# Mutating a minibinder against a membrane protein from Streptomyces finlayi

Target sequence, possibly a single domain of the protein: MPVVLTVFITALQAALWGYARNLAQSAAREGVTAGRMYGAGPGAGAAQARSVLKRRAGTNLTGHAVSTAGSSPNLIRITVTGRAQSLVPGIPDWPVTAQASGEVERWTVPQ

Starting binder: LAHAVFHMLHYKMERARARKPHYSQAARDRIARRLTRRIRKKTAKLIRVVLEAEENGEEEEAAEEILELMDELLDLVAELQVVDED

All structures and outcomes described here were computed, and none was tested experimentally.

## Trial 1: T36W

T36W, in the binder's second helix, greatly improved predicted binding. Threonine had packed against and hydrogen-bonded to target Asn60. Tryptophan instead spanned target Leu16, Thr59, Gln85 and Leu87 and hydrogen-bonded to Thr59, while binder Thr43 gained a bond to the Leu87 backbone. The broad indole probably suited this mixed polar and greasy surface. The variant became the current lead.

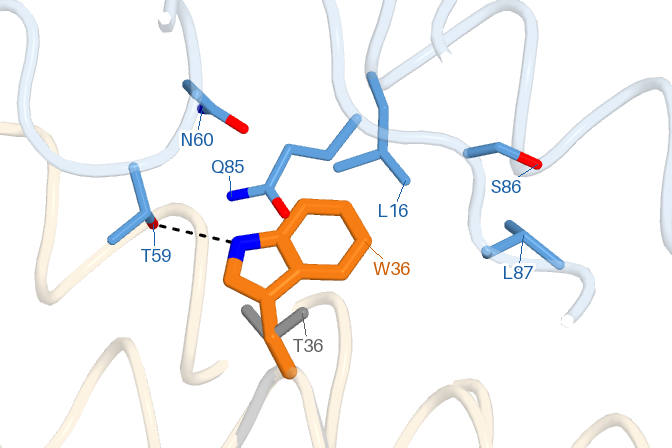
T36W near target Leu16, Thr59, Gln85 and Leu87, with the old binder laid onto the new pose (old side chain gray, new orange, target residues blue). The close-ups each come from a single predicted structure, whose polar contacts are dashed; some don't hold up in repeat predictions, and the text doesn't count them.

## Trial 2: M70W

In the third helix, M70W had a strongly negative predicted effect. Tryptophan kept methionine's contact with target Phe8 and added Leu12, but binder Leu1 and Phe6 lost target Val4 and Ala11, respectively. The rigid ring may have disturbed packing that a flexible methionine allowed, so the mutation was dropped.

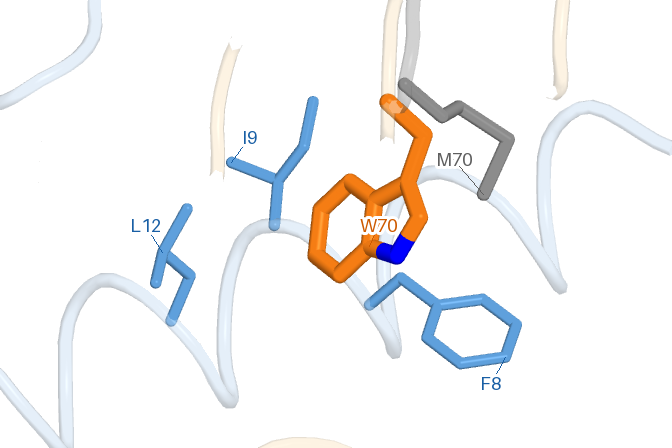
M70W beside target Phe8, Ile9 and Leu12.

## Trial 3: M70Y and L80W

Together, M70Y and L80W were predicted to destabilize the complex severely. Binder Met70 had rested on target Phe8, and Leu80 had only grazed target Leu16, Thr59 and Asn60. The variant could not be placed reliably, leaving no new contacts to interpret. Crowding by the rings was plausible, but neither could be singled out.

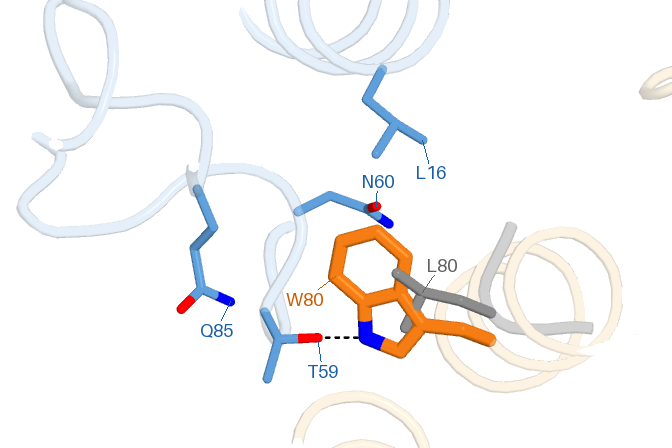
L80W near target Leu16, Thr59, Asn60 and Gln85.

## Trial 4: V5N and L73E

Predicted binding was reduced by V5N with L73E. In the first helix, valine had touched target Phe8, Ala11 and Leu12, whereas asparagine reached only Phe8. In the third, glutamate retained leucine's contact with Leu12 and added Phe8. Both mutations put polar groups against a hydrophobic face, probably giving up water without finding hydrogen-bond partners. The pair was discarded.

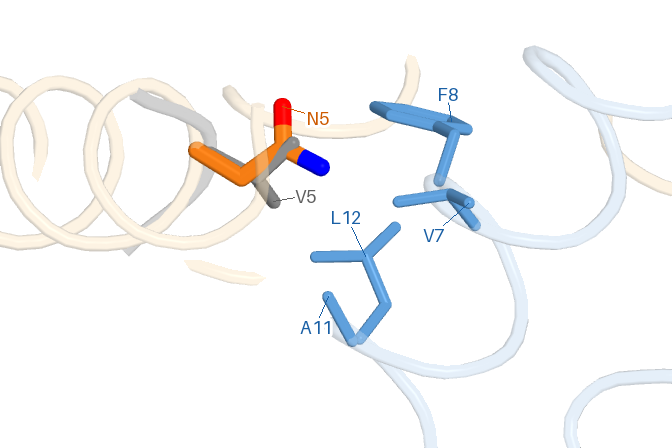
V5N beside target Val7, Phe8, Ala11 and Leu12.

## Trial 5: L80I

The predicted effect of L80I, late in the third helix, was positive. Leucine had scarcely met the target, but with isoleucine there, a backbone hydrogen bond formed to target Asn60. Binder Gln81 gained a backbone bond with target Tyr19, and binder Thr43 reached target Pro89. The branched side chain may therefore have helped indirectly, by adjusting how the helix sat. This became the current lead.

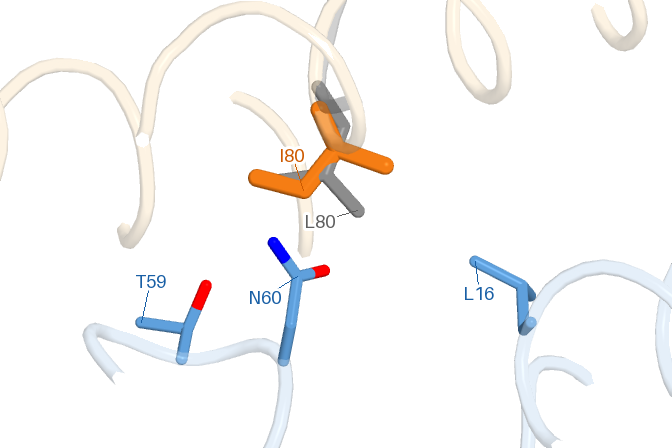
L80I near target Leu16, Thr59 and Asn60.

## Trial 6: W36F

With W36F, predicted binding fell sharply. Phenylalanine still packed against target Thr59 and Gln85 but lost Leu16, Leu87 and the hydrogen bond to Thr59. Binder Thr43 also lost its bond to the target Leu87 backbone. Aromatic character alone seemed insufficient without the indole's reach and NH donor, and Trp36 stayed.

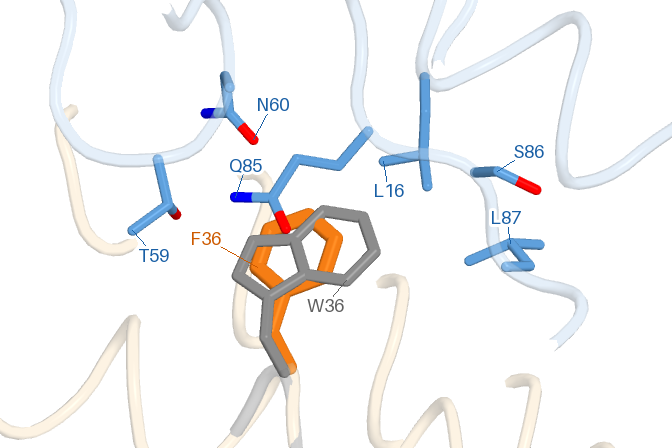
W36F among target Leu16, Thr59, Gln85 and Leu87.

## Trial 7: V5P and W36P

Combining V5P and W36P had a strongly negative predicted effect. The mutations removed the valine lying on target Phe8, Ala11 and Leu12 along with the tryptophan bridging the target's loops, and no dependable binding arrangement emerged. Proline lacks the backbone NH that a helix uses, so either substitution may also have distorted the binder.

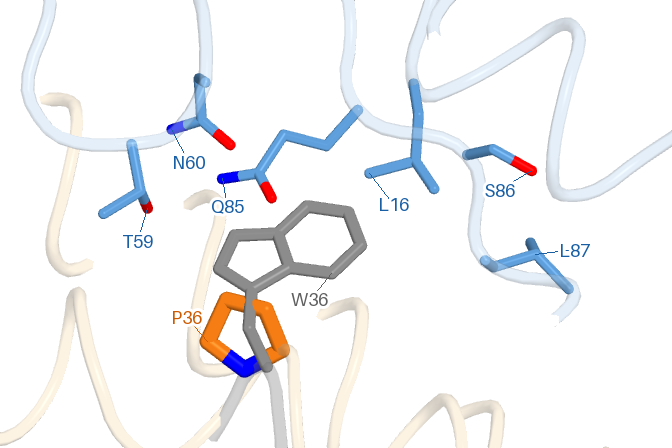
W36P near target Leu16, Thr59, Gln85 and Leu87, with the variant laid onto the earlier design's pose.

## Trial 8: F6H

F6H, in the first helix, left predicted binding essentially unchanged. Phenylalanine had leaned on target Ala11 and Ala15, while histidine made no persistent contact. That packing against small side chains apparently contributed little. The current lead kept Phe6.

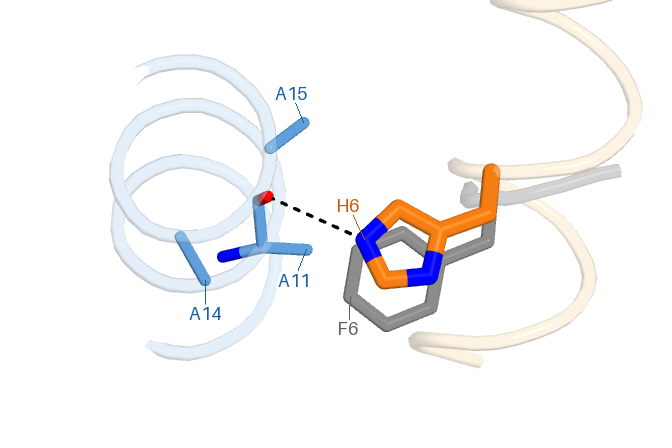
F6H beside target Ala11, Ala14 and Ala15.

## Trial 9: W36T

The reversion W36T was predicted to destabilize the complex greatly. Threonine regained its hydrogen bond to target Asn60 and touched Thr59, but no longer reached Leu16, Gln85 or Leu87. Binder Ala32 and Ile39 also lost target Thr59 and Leu87, respectively. A hydrogen bond evidently could not replace the indole's broad packing, and tryptophan was retained.

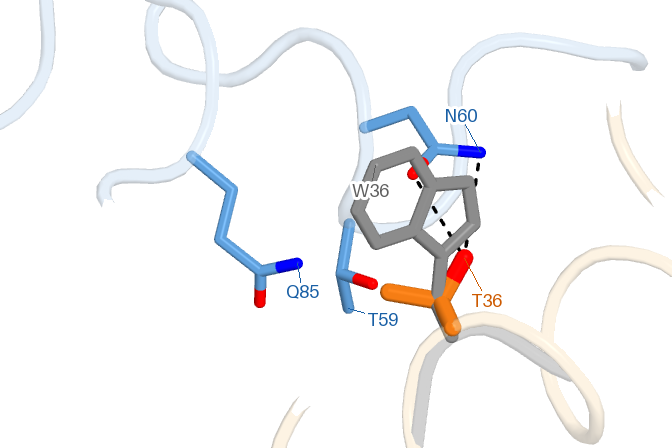
W36T near target Thr59, Asn60 and Gln85, with the old binder laid onto the new pose.

## Trial 10: R40I

R40I, a helical turn beyond binder Trp36, reduced predicted binding by a wide margin. Arginine had hydrogen-bonded to target Gln85 and the Ser86 backbone while packing against Pro89. Isoleucine touched only Leu87. This loop's exposed polar groups probably needed a long donor side chain, so Arg40 remained.

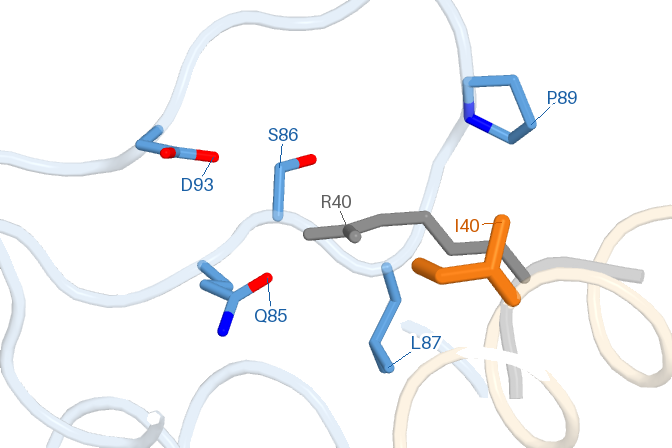
R40I beside target Gln85, Ser86, Leu87 and Pro89.

## Trial 11: W36I

For W36I, the predicted effect was strongly negative. Of tryptophan's partners, isoleucine retained only target Gln85, and binder Thr43 again lost its bond to the target Leu87 backbone. Like phenylalanine, it was hydrophobic but presumably too small, and its side chain could not hydrogen-bond. It was not kept.

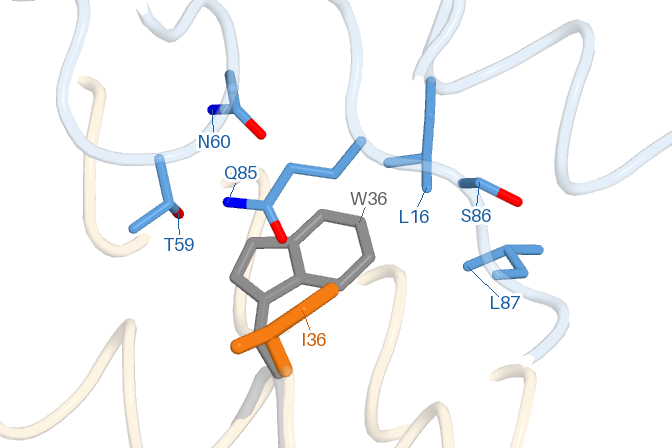
W36I among target Leu16, Thr59, Gln85 and Leu87.

## Trial 12: L9Y

Predicted binding dropped steeply with L9Y in the first helix. Leucine had just brushed target Leu12 and Ala15, and tyrosine packed against Ala15. However, binder Ile80 lost its hydrogen bond to target Asn60, and binder Gln81 lost its bonds to target Ala15 and Tyr19. The larger ring may have displaced the end of the third helix, and Leu9 stayed.

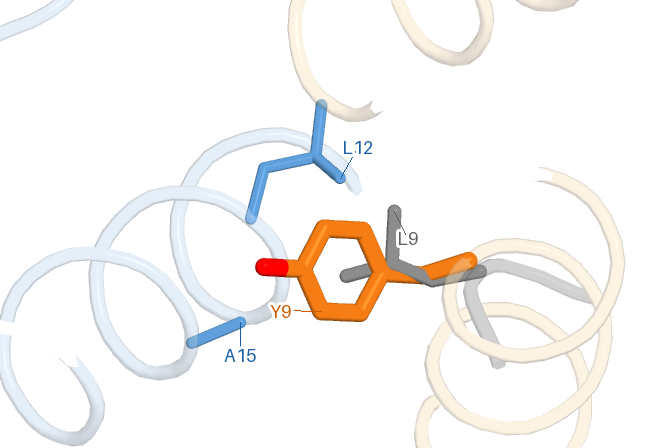
L9Y beside target Leu12 and Ala15.

## Trial 13: D84Y

D84Y, in the binder's C-terminal tail, was predicted to stabilize the complex. Aspartate had touched target Gly58 and hydrogen-bonded to Asn60 and the Thr59 backbone. Tyrosine gave up those bonds and packed against Arg56 and Gly58. A flat ring can lie along an arginine and over an exposed glycine, which may have outweighed the loss. The variant became the current lead.

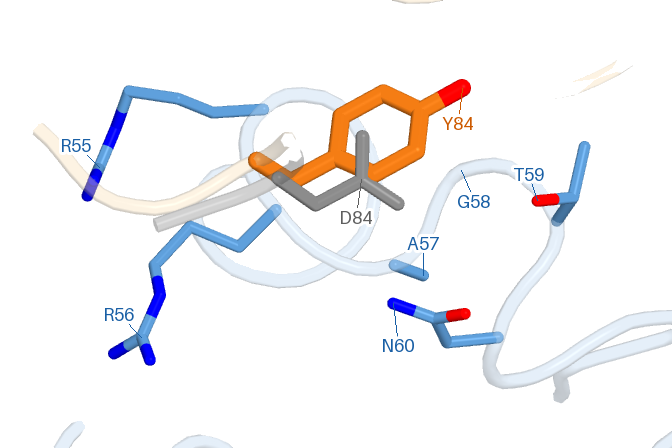
D84Y near target Arg56, Gly58, Thr59 and Asn60.

## Trial 14: F6Y and L46N

Pairing F6Y with L46N greatly reduced predicted binding. Binder Phe6 had touched target Ala11 and Ala15, and Leu46, in the second helix, had packed against target Leu5 and Phe8. The variant's position on the target was too uncertain to interpret. Since position 6 had tolerated histidine, asparagine on the hydrophobic face was the likelier culprit, though it was never tested alone.

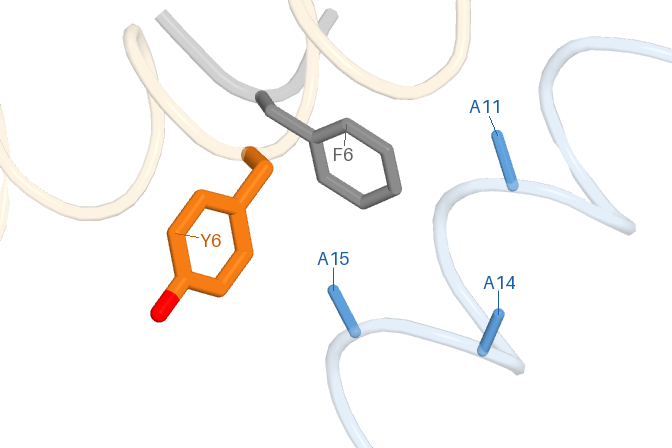
F6Y beside target Ala11, Ala14 and Ala15.

## Trial 15: W36I and Q81I

W36I combined with Q81I had a large negative predicted effect. Binder Ile36 again reached only target Gln85. In the third helix, Ile81 kept contact with target Tyr19 but lost glutamine's packing on Leu16 and its hydrogen bonds to Ala15 and Tyr19. W36I had been very damaging alone, so this rejected pair said little about Q81I.

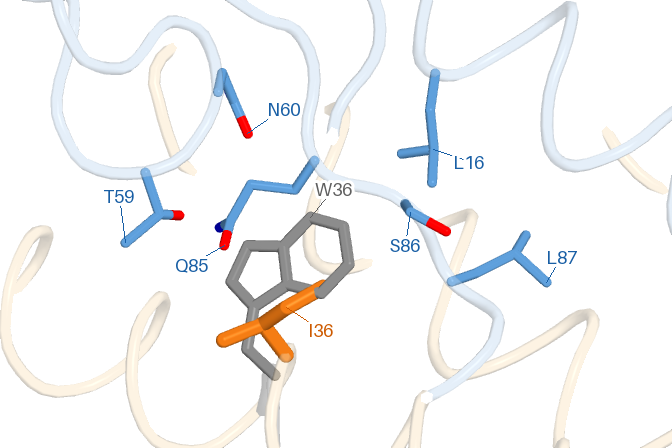
W36I near target Leu16, Thr59, Gln85 and Leu87.

## Trial 16: M13I and Q81I

Predicted binding improved when M13I accompanied Q81I. Binder Met13, in the first helix, had made no lasting contact, whereas Ile13 packed against target Tyr19. Binder Ile81 gave up glutamine's hydrogen bonds but maintained packing on target Leu16 and Tyr19. Hydrophobic enclosure of that tyrosine may explain the gain, although neither mutation could be credited separately. Both entered the current lead.

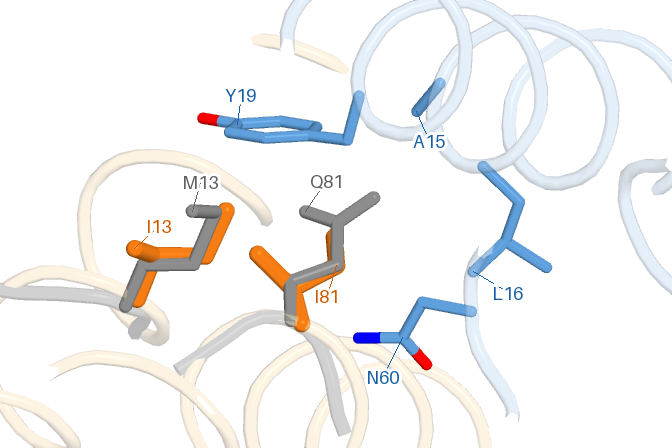
Q81I and M13I around target Ala15, Leu16, Tyr19 and Asn60.

## Trial 17: E54W and Y84W

E54W and Y84W together were predicted to destabilize the complex greatly. Binder Trp54, in the second helix, touched target Pro2 just as glutamate had. Binder Trp84 moved from tyrosine's site on target Arg56 and Gly58 to Leu16, Tyr19 and Asn60, and binder Ile80 lost its bond to Asn60. That rearrangement may have been costly, but the mutations were not separated, and both were dropped.

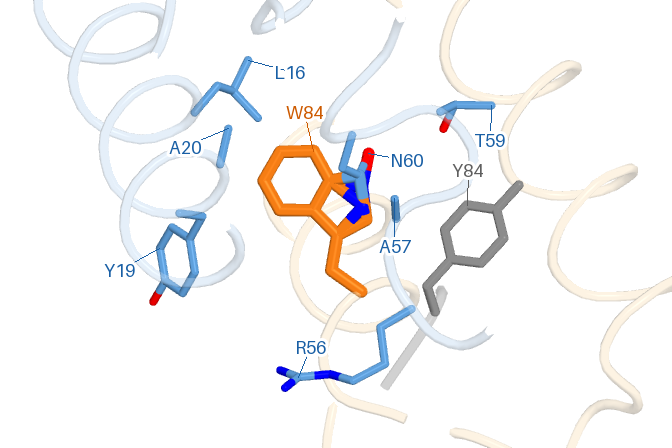
Y84W near target Leu16, Tyr19, Arg56 and Asn60.

## Trial 18: Y84Q

The predicted effect of Y84Q was negative. Glutamine touched target Gly58 and Asn60 and hydrogen-bonded to Thr59, but tyrosine's packing on Arg56 disappeared, as did the bond from binder Ile80 to target Asn60. As with aspartate, polar contacts seemed a poorer match than the tyrosine ring, so Tyr84 stayed.

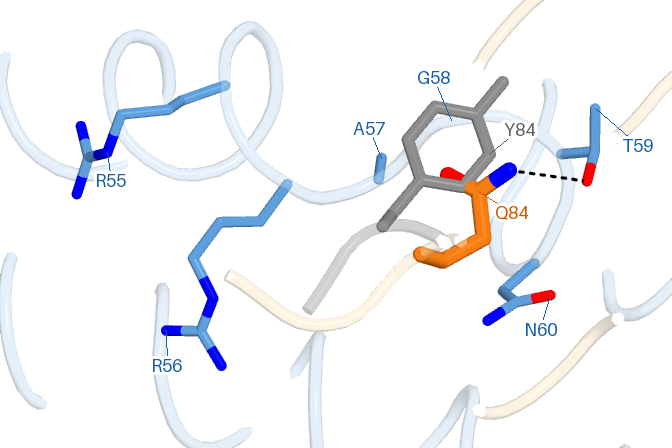
Y84Q near target Arg56, Gly58, Thr59 and Asn60.

## The final design

The best design came from trial 16 and carried M13I, T36W, L80I, Q81I and D84Y. Its interface was modelled with confidence, and predicted binding was greatly improved over the start.

Final binder: LAHAVFHMLHYKIERARARKPHYSQAARDRIARRLWRRIRKKTAKLIRVVLEAEENGEEEEAAEEILELMDELLDLVAEIIVVYED

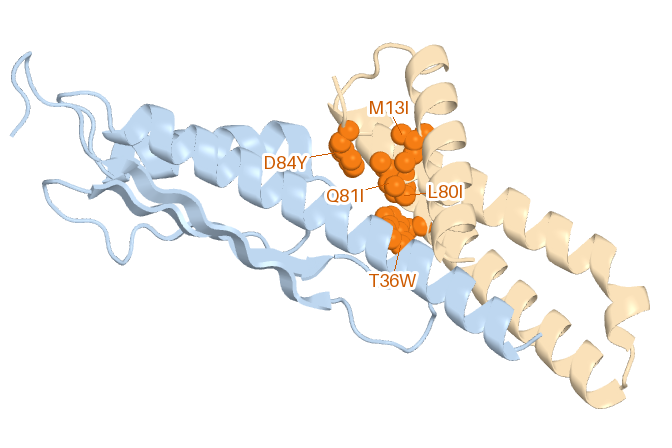
The whole final complex, with the target pale blue, the binder pale orange and side chains that differ from the start as orange spheres.

## What this target wants from a binder

The predictions favored tryptophan at binder position 36, bridging target Leu16, Thr59, Gln85 and Leu87, and every replacement tried alone was much worse. Beside it, they favored arginine at 40, donating hydrogen bonds to target Gln85 and the Ser86 backbone. They also preferred isoleucine at binder position 80, tyrosine at 84 against target Arg56 and Gly58, and isoleucines at 13 and 81, as a pair, around target Tyr19.

The target's helical face at Leu5, Phe8 and Leu12 appeared best served by aliphatic side chains such as binder Val5, Leu46, Met70 and Leu73, although polar replacements there were tried only in double mutants. The predictions argued against that added polarity, against bulky rings at binder positions 9 and 70, and against prolines in the helices. Extra contacts at a mutated position were no guarantee of a predicted gain, particularly when contacts elsewhere were lost.